# Molecular recognition of a KTSC domain by a nanobody

The target is a KTSC domain-containing protein from the Rhizobium/Agrobacterium group.

Target sequence: MVASDAGENRRLELKPLKSTLIEAIAYDRDSRRLTVYFMDGHVGQFLHVPEGVVLGLELAASPGSFYVSEIRDKYERA

Starting nanobody, numbered sequentially along its chain: QVQLQESGGGLVQAGGSLRLSCAASGSLGSNNVMGWYRQAPGKEREFVAGINIARRTKYADSVKGRFTISRDNDTVYLQMNSLKPEDTAVYYCAAFLLPLPGGELAADYWGQGTQVTVSS

Backbone model:
């Protein structure tokens, strides 16, 4: 068995957002895991997040409002 | 069920232009994102450009300044200028429905793709 992917198989781009709530995100399309880096230093991980929801977040005029309405309470947290 | 229908693909010489179109068979509702993705042989599908209902846009770095996404209701377009052989791929239209309110999961729809071939 090949050794686990302790970060070596992940090619995640950190994507900054213009938001007073969210500093940046990283999304793994293969696992559908979204990582949100909040401005206060907290980090949230969300499971089973569709690619289109992440694109919607990136396109939103207010990423913080989009997060609250479309992500925060709609996907399982890791 | 929404169906997406791409058109405008073809063969073009490097430096040329193509315009892709994609129409939805029905309404995508009031909260959606449309976009273009592409997949070259032996490579993973990659994001090209996206646009929401307010016409905010995002582009992959590899196409910025050359490609322009636009939309008219539930039809999305991709104007591709200064084409390079590296742009050769099957281009897929996507529509992502973000239903509000109610807490339902997002739905995604994909077209069957249109071939773009850029010869050098």
């Amino acid at each position: 068995m090949v050794a686990s992917d302790a970060g070596e198989n992940r090619r995640l781009e950190l994507k900054p957002l213009k938001s007073t709530l969210i500093e940046a995100i990283a999304y793994d399309r293969d696992s559908r895991r979204l990582t949100v880096y909040f401005m206060d230093g907290h980090v949230g991980q969300f499971l089973h997040v569709p690619e289109g929801v992440v694109l919607g977040l990136e396109l939103a005029a207010s990423p913080g409002s989009f997060y609250v309405s479309e992500i925060r309470d709609k996907y399982e947290r890791a | 069920q929404v169906q997406l229908q791409e058109s405008g693909g073809g063969l073009v010489q490097a430096g040329g232009s193509l315009r892709l179109s994609c129409a939805a068979s029905g309404s995508l509702g009031s909260n959606n994102v449309m976009g273009w993705y592409r997949q070259a042989p032996g490579k993973e599908r990659e994001f090209v450009a996206g646009i929401n209902i307010a016409r905010r846009t995002k582009y992959a770095d590899s196409v910025k300044g050359r490609f322009t996404i636009s939309r008219d209701n539930d039809t999305v377009y991709l104007q591709m200028n200064s084409l390079k052989p590296e742009d050769t791929a099957v281009y897929y239209c996507a529509a992502f429905l973000l239903p509000l309110p109610g807490g339902e999961l997002a739905a995604d729809y994909w077209g069957q793709g249109t071939q773009v071939t850029v010869s050098s």

All structures and binding effects described here are inferred by computation, not observed by experiment.

## CDR3 and the surface around target Glu70

The first step changes the binder's Leu100 and Leu105, both in CDR3, to Pro, and the pair comes out ahead in the prediction. Leu100 lay against target Glu70, whereas Pro100 only grazes target Lys74. Position 105 makes no consistent contact in either form. The gains appear nearby, as the binder's Pro99 forms a backbone hydrogen bond to target Lys74 and its Pro101 rests against the same lysine. Proline restricts the backbone, so the pair may favor a loop shape that reaches this residue. This design becomes the reference, the best so far, on which further changes are made.

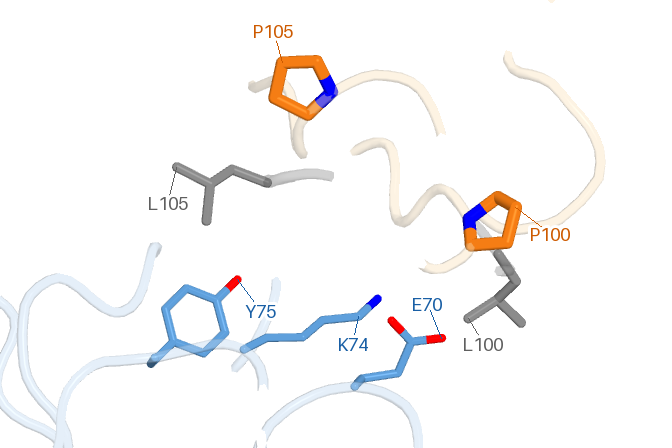
Leu100 to Pro and Leu105 to Pro near target Glu70, Lys74 and Tyr75, with old side chains gray, new ones orange and target residues blue. Each close-up shows one of several predicted models, with close polar atoms joined by dashes; some don't hold up in repeat predictions, and the text doesn't count them.

Changing Leu98 to Asp in CDR3 is predicted to be strongly deleterious. The leucine nestles against target Val53 and Phe66. Aspartate gives up that hydrophobic contact and brings a negative charge close to target Glu70, while the binder's Pro99 and Pro101 lose hold of target Lys74. Lost packing and charge repulsion probably both contribute, and the reference stands.

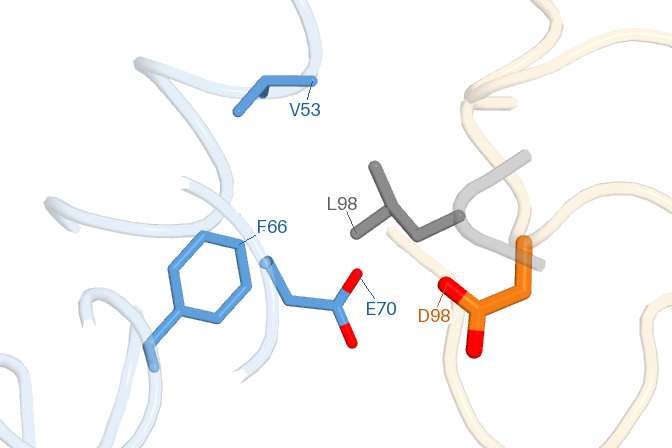
Leu98 to Asp, with target Val53, Phe66 and Glu70.

Next door, Pro99 to Phe is predicted to be neutral. The phenylalanine merely brushes target Glu70 and Lys74, and the backbone hydrogen bond to Lys74 disappears. So do the binder's Pro101 contact with that lysine and its Glu44 salt bridge to target Arg29. These interactions seem individually dispensable, but with nothing gained the reference keeps Pro99.

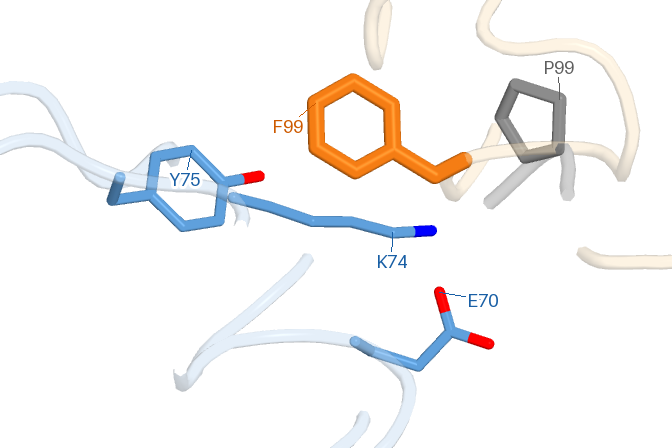
Pro99 to Phe, with target Glu70, Lys74 and Tyr75.

With Phe96 to Ile and Pro101 to Arg, both in CDR3, the binder is far less likely to bind, by the model. Phe96 covers target Gly52 and Leu55, but isoleucine reaches only Gly52. Arg101 finds no lasting partner where proline met target Lys74, and the binder's Pro99 loses its hydrogen bond. A new contact between its Pro100 and target Val53 appears not to compensate. The damage cannot be assigned to either change, and both are dropped.

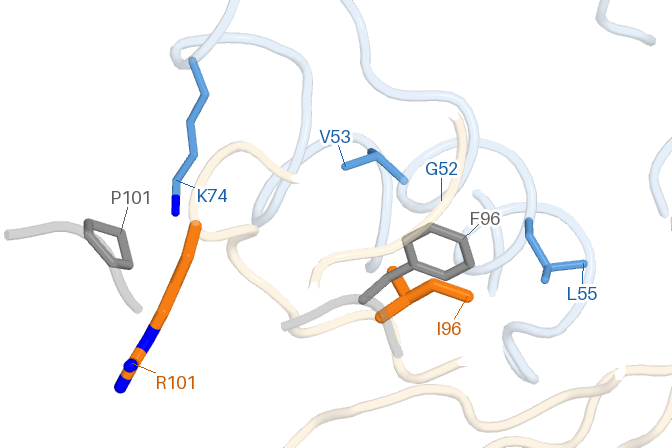
Phe96 to Ile and Pro101 to Arg, with target Gly52, Val53, Leu55 and Lys74.

## The helix bearing target Gly52, Leu55 and Leu59

In CDR2, Thr57 to Asn leaves predicted binding essentially unchanged. Both side chains only skim target Leu59, as suits a peripheral position. The binder's Lys58 gains contact with target Leu55 and Leu59, while its Pro101 slips off target Lys74. The reference retains threonine.

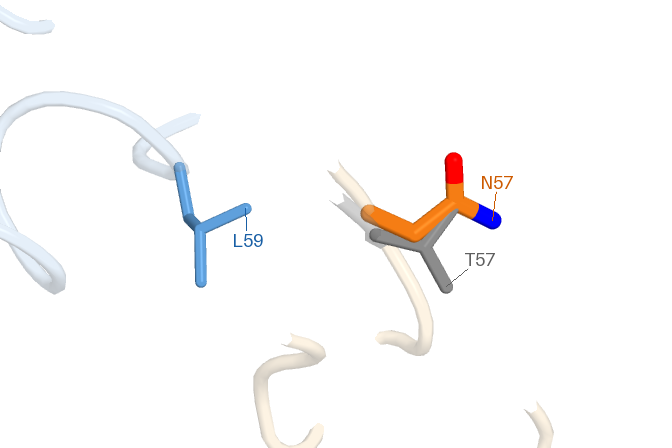
Thr57 to Asn, with target Leu59.

Gly50 to Asn, also in CDR2, is predicted to be severely damaging. The glycine sits just within reach of target Leu55 and Leu59, and with asparagine there the model cannot place the binder reliably. Glycine probably leaves room for these leucines, which a polar side chain would crowd. The change is discarded.

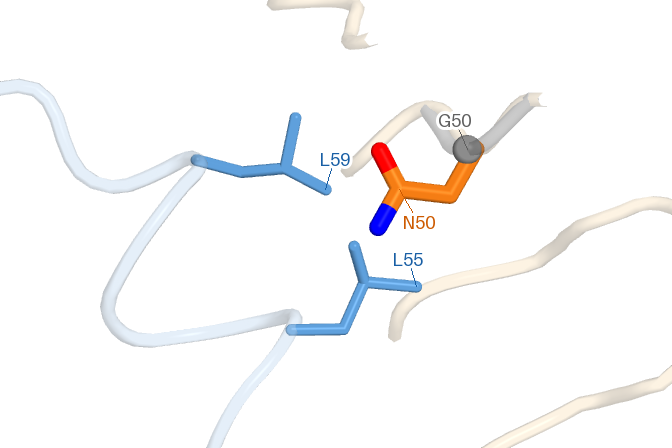
Gly50 to Asn, laid onto the earlier design's pose, with target Leu55 and Leu59.

Back in CDR3, Phe96 to His is predicted to be advantageous. Histidine keeps a flat ring against target Gly52, whose lack of a side chain allows a close approach. It gives up the contact with target Leu55, however, and the binder's Pro101 leaves target Lys74, so the contacts do not explain the gain. Since histidine also misses Leu55, that loss alone is unlikely to account for the earlier result with Ile96. The His96 design is the new reference.

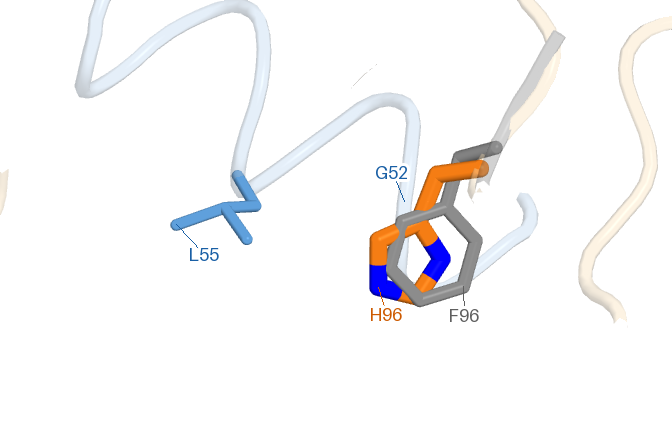
Phe96 to His, with target Gly52 and Leu55.

Gly50 to Thr together with Ile51 to Leu comes out far behind in the prediction. The original CDR2 residues lie lightly against the target, Gly50 by Leu55 and Leu59 and Ile51 by Leu59. The variant has no dependable binding arrangement and is set aside. Crowding at position 50 is again plausible, although Leu51 may contribute.

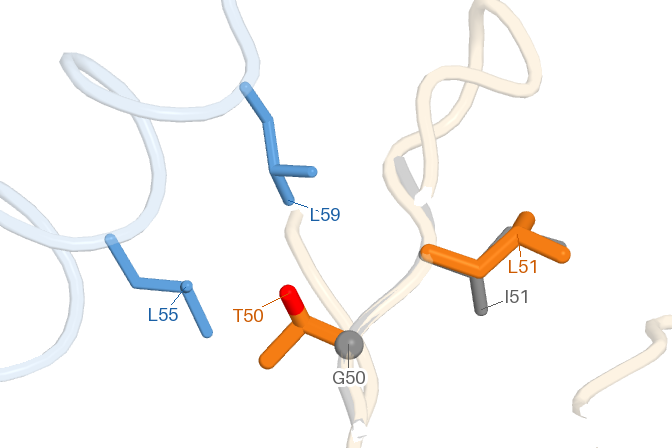
Gly50 to Thr and Ile51 to Leu, laid onto the earlier design's pose, with target Leu55 and Leu59.

## The start of the helix and target Lys74 and Tyr75

Predicted binding is sharply reduced by Leu98 to Met combined with Asp108 to Val, both in CDR3. Methionine still meets target Val53 but misses Phe66. Asp108 hydrogen bonds to the backbone of target Glu51 and Gly52, despite the like charge of Glu51, and valine cannot make such bonds. These residues begin a helix, where exposed backbone NH groups typically welcome a carboxylate. Either loss could matter, and the reference stays.

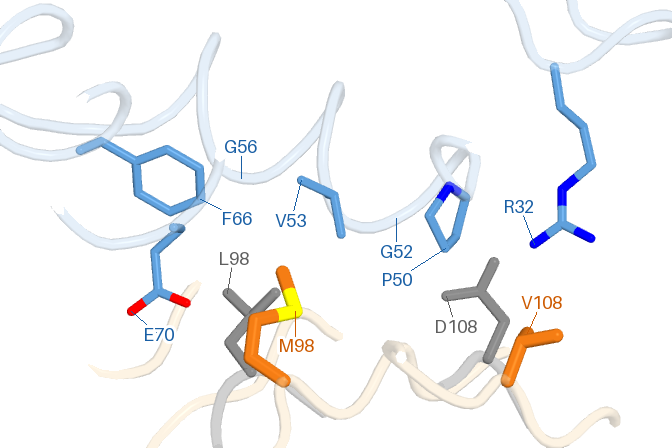
Leu98 to Met and Asp108 to Val, with target residues including Pro50, Gly52, Val53 and Phe66.

The next step pairs Thr57 to Ile with Asp108 to Asn and is predicted to be highly deleterious. Ile57 skims target Leu59 just as threonine does. Asn108, though nearly the shape of aspartate, loses the backbone hydrogen bonds and only grazes target Pro50 and Gly52. This suggests that the charge at 108 matters, but the pairing leaves it unproven. Neither change is kept.

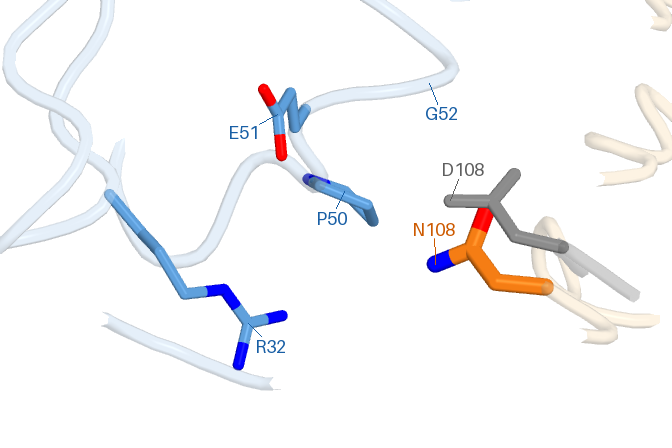
Asp108 to Asn, with target Arg32, Pro50, Glu51 and Gly52.

Pro105 to Gln with Ala106 to Gly makes the binder more likely to bind, by the model. In place of a proline with no consistent partner, Gln105 hydrogen bonds to the backbone of target Lys74 and lies along Lys74 and Tyr75. Ala106 only brushed target Pro50, Val53 and Tyr75, whereas Gly106 makes a backbone hydrogen bond to Tyr75. The binder's Pro100 and Glu104 add backbone hydrogen bonds to target Lys74, and its Pro101 settles on target Ser69. Glutamine's reach and glycine's flexibility may together let CDR3 fit this target loop. Both changes enter the reference.

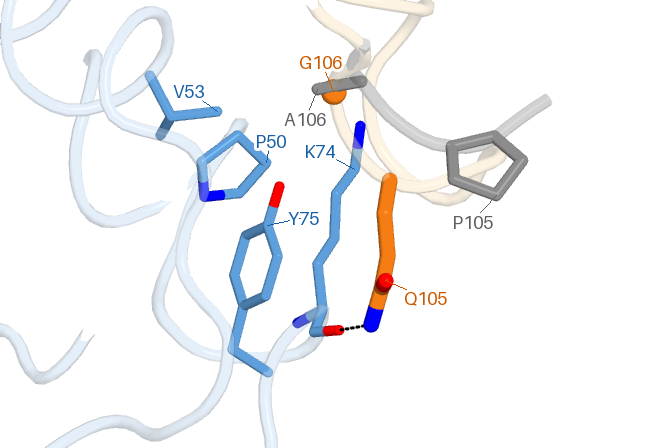
Pro105 to Gln and Ala106 to Gly, with target Pro50, Val53, Lys74 and Tyr75.

Arg56 to Thr in CDR2, made with Asp108 to Tyr, falls far behind in the prediction. In the reference, Arg56 hydrogen bonds to the backbone of target Leu59 and rests on target Ala60 and Ala61, at the opposite end of the helix from the binder's Asp108. The variant cannot be positioned with confidence, perhaps because both ends lose their polar partner, and it is not pursued.

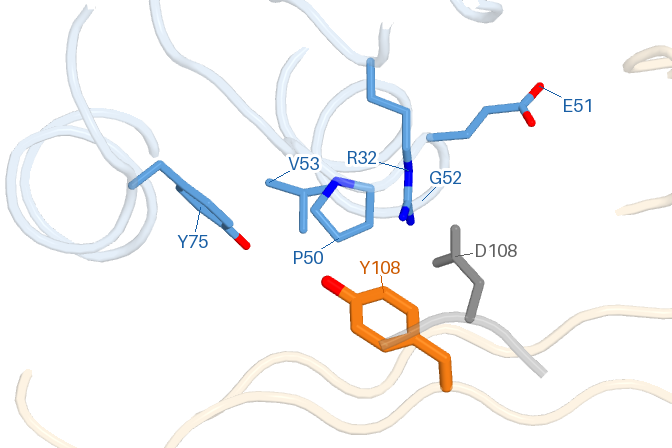
Asp108 to Tyr, with target residues including Pro50, Glu51, Gly52 and Val53.

## The rim around target Glu70 and Lys74

Asn31 to Phe in CDR1 and Gly103 to Val in CDR3 are together predicted to be very damaging. Asn31 lightly touches target Glu70 and Gly103 target Lys74, and neither replacement finds a regular partner. The binder's Pro101 leaves target Ser69 and its Gln105 no longer lies along target Lys74, though its Arg56 gains contact with target Leu59. Valine may distort a turn that needs glycine, but the changes are not separated. The reference holds.

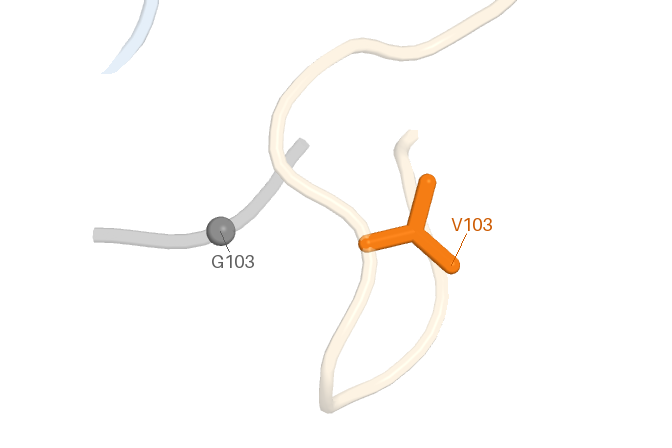
Gly103 to Val, with the old binder laid onto the new pose and no target residue close enough to be drawn.

Pro99 to Leu is predicted to be tolerated, with no real gain. Like phenylalanine before it, leucine grazes target Glu70 and Lys74 and forfeits the backbone hydrogen bond. The binder's Gln105 also loses its packing against that lysine. Position 99 appears permissive, and proline remains.

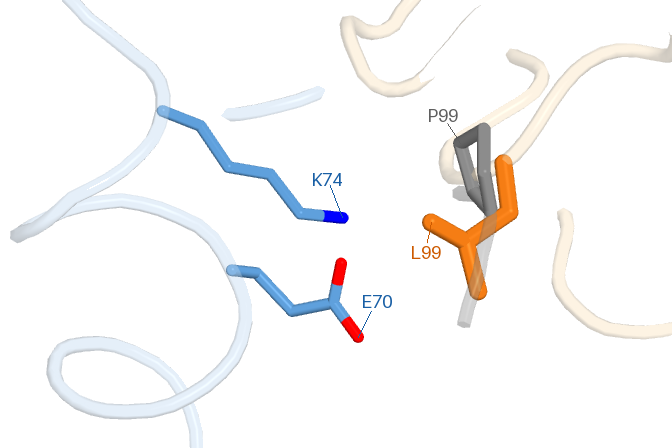
Pro99 to Leu, with target Glu70 and Lys74.

Pro100 to Gln plus Glu104 to Asp reduces predicted binding. Gln100 preserves the backbone hydrogen bond to target Lys74, but Asp104 does not. The binder's Pro99 trades its own bond for contact with target Val53 and Glu70, and its Asn31 gains a hydrogen bond to Glu70. Meanwhile its Pro101 and Gln105 lose their packing on target Ser69 and Lys74, respectively. The loop seems to shift into a poorer fit, and the pair is left out.

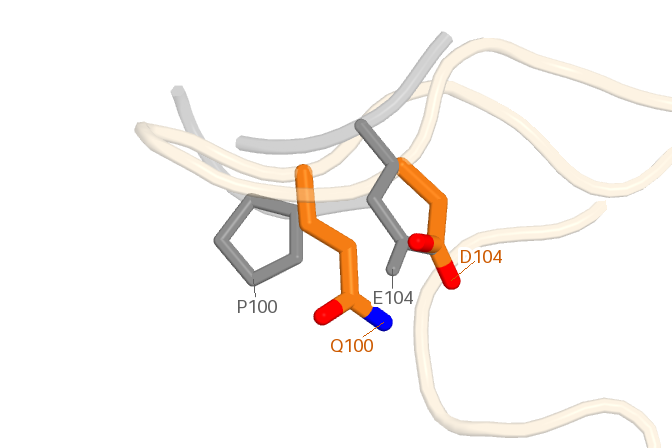
Pro100 to Gln and Glu104 to Asp, with no target residue close enough to be drawn.

## The face and ends of the target helix

Val33 to Ile in CDR1, with Gln105 to Leu, comes out behind in the prediction. Isoleucine keeps valine's contacts with target Leu55 and Leu59 and adds Gly56. Leu105 still lies along target Lys74 and Tyr75 but cannot supply glutamine's hydrogen bond. That missing bond is a plausible cause, as is crowding at 33. The reference is retained.

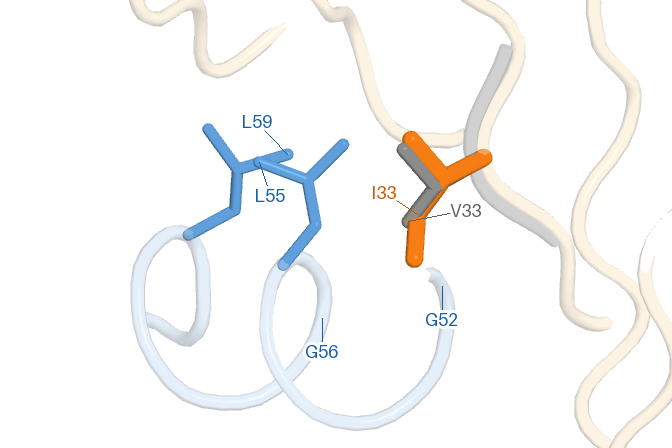
Val33 to Ile, with target Gly52, Leu55, Gly56 and Leu59.

With Gly50 to Gln and Arg56 to Leu, the design is much less likely to bind, by the model. No reliable complex emerges, so any explanation rests on the reference, which stays in place. Glutamine would fill the space beside target Leu55 and Leu59, and leucine lacks the group with which arginine can bond to the Leu59 backbone.

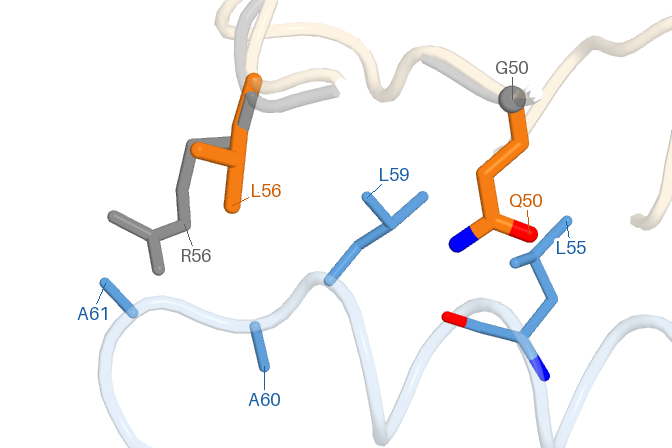
Gly50 to Gln and Arg56 to Leu, laid onto the earlier design's pose, with target Leu55, Leu59, Ala60 and Ala61.

Val33 to Lys alongside Leu98 to Ser is predicted to be strongly deleterious. The model again finds no trustworthy placement. Lysine would put a charge against target Leu55 and Leu59, while serine is small and polar for the patch formed by target Val53 and Phe66. Weakening both hydrophobic contacts probably explains the result, and neither change is adopted.

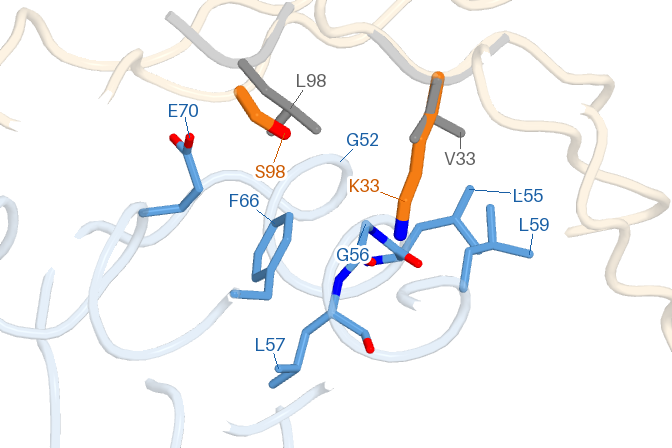
Val33 to Lys and Leu98 to Ser, laid onto the earlier design's pose, with target residues including Leu55, Leu59 and Phe66.

Asp108 to Ser, made alone, reduces predicted binding. Serine does not maintain the hydrogen bonds to the backbone of target Glu51 and Gly52, and the binder's framework Trp110 loses contact with Glu51. This step isolates position 108 and suggests that aspartate's bonds outweigh any repulsion from target Glu51. The reference keeps Asp108.

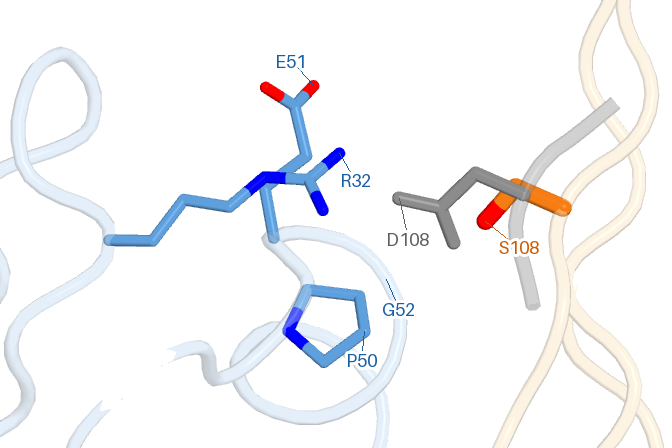
Asp108 to Ser, with target Arg32, Pro50, Glu51 and Gly52.

## What the target asks of a binder

The best design overall is the last reference, which carries Phe96 to His, Leu100 to Pro, Leu105 to Gln (by way of Pro) and Ala106 to Gly. It comes out far ahead of the starting nanobody in the prediction, and its interface is modelled with confidence.

Final sequence: QVQLQESGGGLVQAGGSLRLSCAASGSLGSNNVMGWYRQAPGKEREFVAGINIARRTKYADSVKGRFTISRDNDTVYLQMNSLKPEDTAVYYCAAHLLPPPGGEQGADYWGQGTQVTVSS

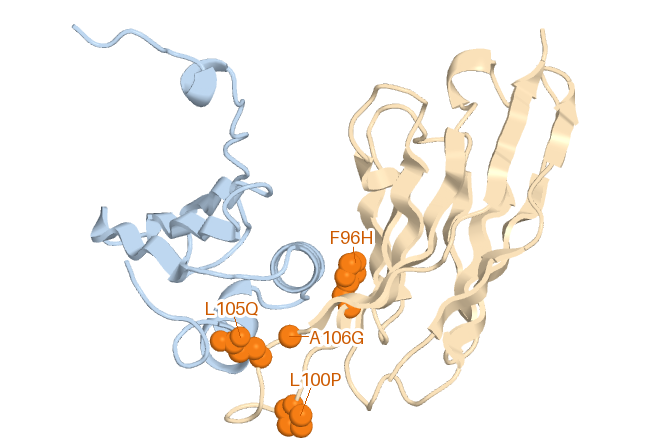
The whole final complex, with the target pale blue, the binder pale orange and side chains that differ from the start as orange spheres.

The predictions favor hydrophobic cover for the target's exposed nonpolar residues. The binder's Val33 and Phe47 meet target Leu55, its Leu98 meets target Val53 and Phe66, and its Gly50 appears to leave needed room. Against target Gly52, histidine is preferred to phenylalanine at binder position 96.

They also favor polar partners for the target's backbone: Asp108 at the start of the helix, Asn52 and Arg56 at its far end, and a CDR3 with Pro100, Glu104, Gln105 and Gly106 bonded along target Lys74 and Tyr75. Much of this evidence comes from paired changes. The binder's Glu44, Arg45 and Lys58 form modelled salt bridges with target Arg29, Glu51 and Glu58, respectively, though none of the three is varied.

Binder position 99 accepts larger hydrophobic residues, and 57 accepts asparagine, without predicted benefit. The predictions argue against adding a side chain at 50, putting charged or small polar residues at the hydrophobic positions 33 and 98, and giving up the carboxylate at 108.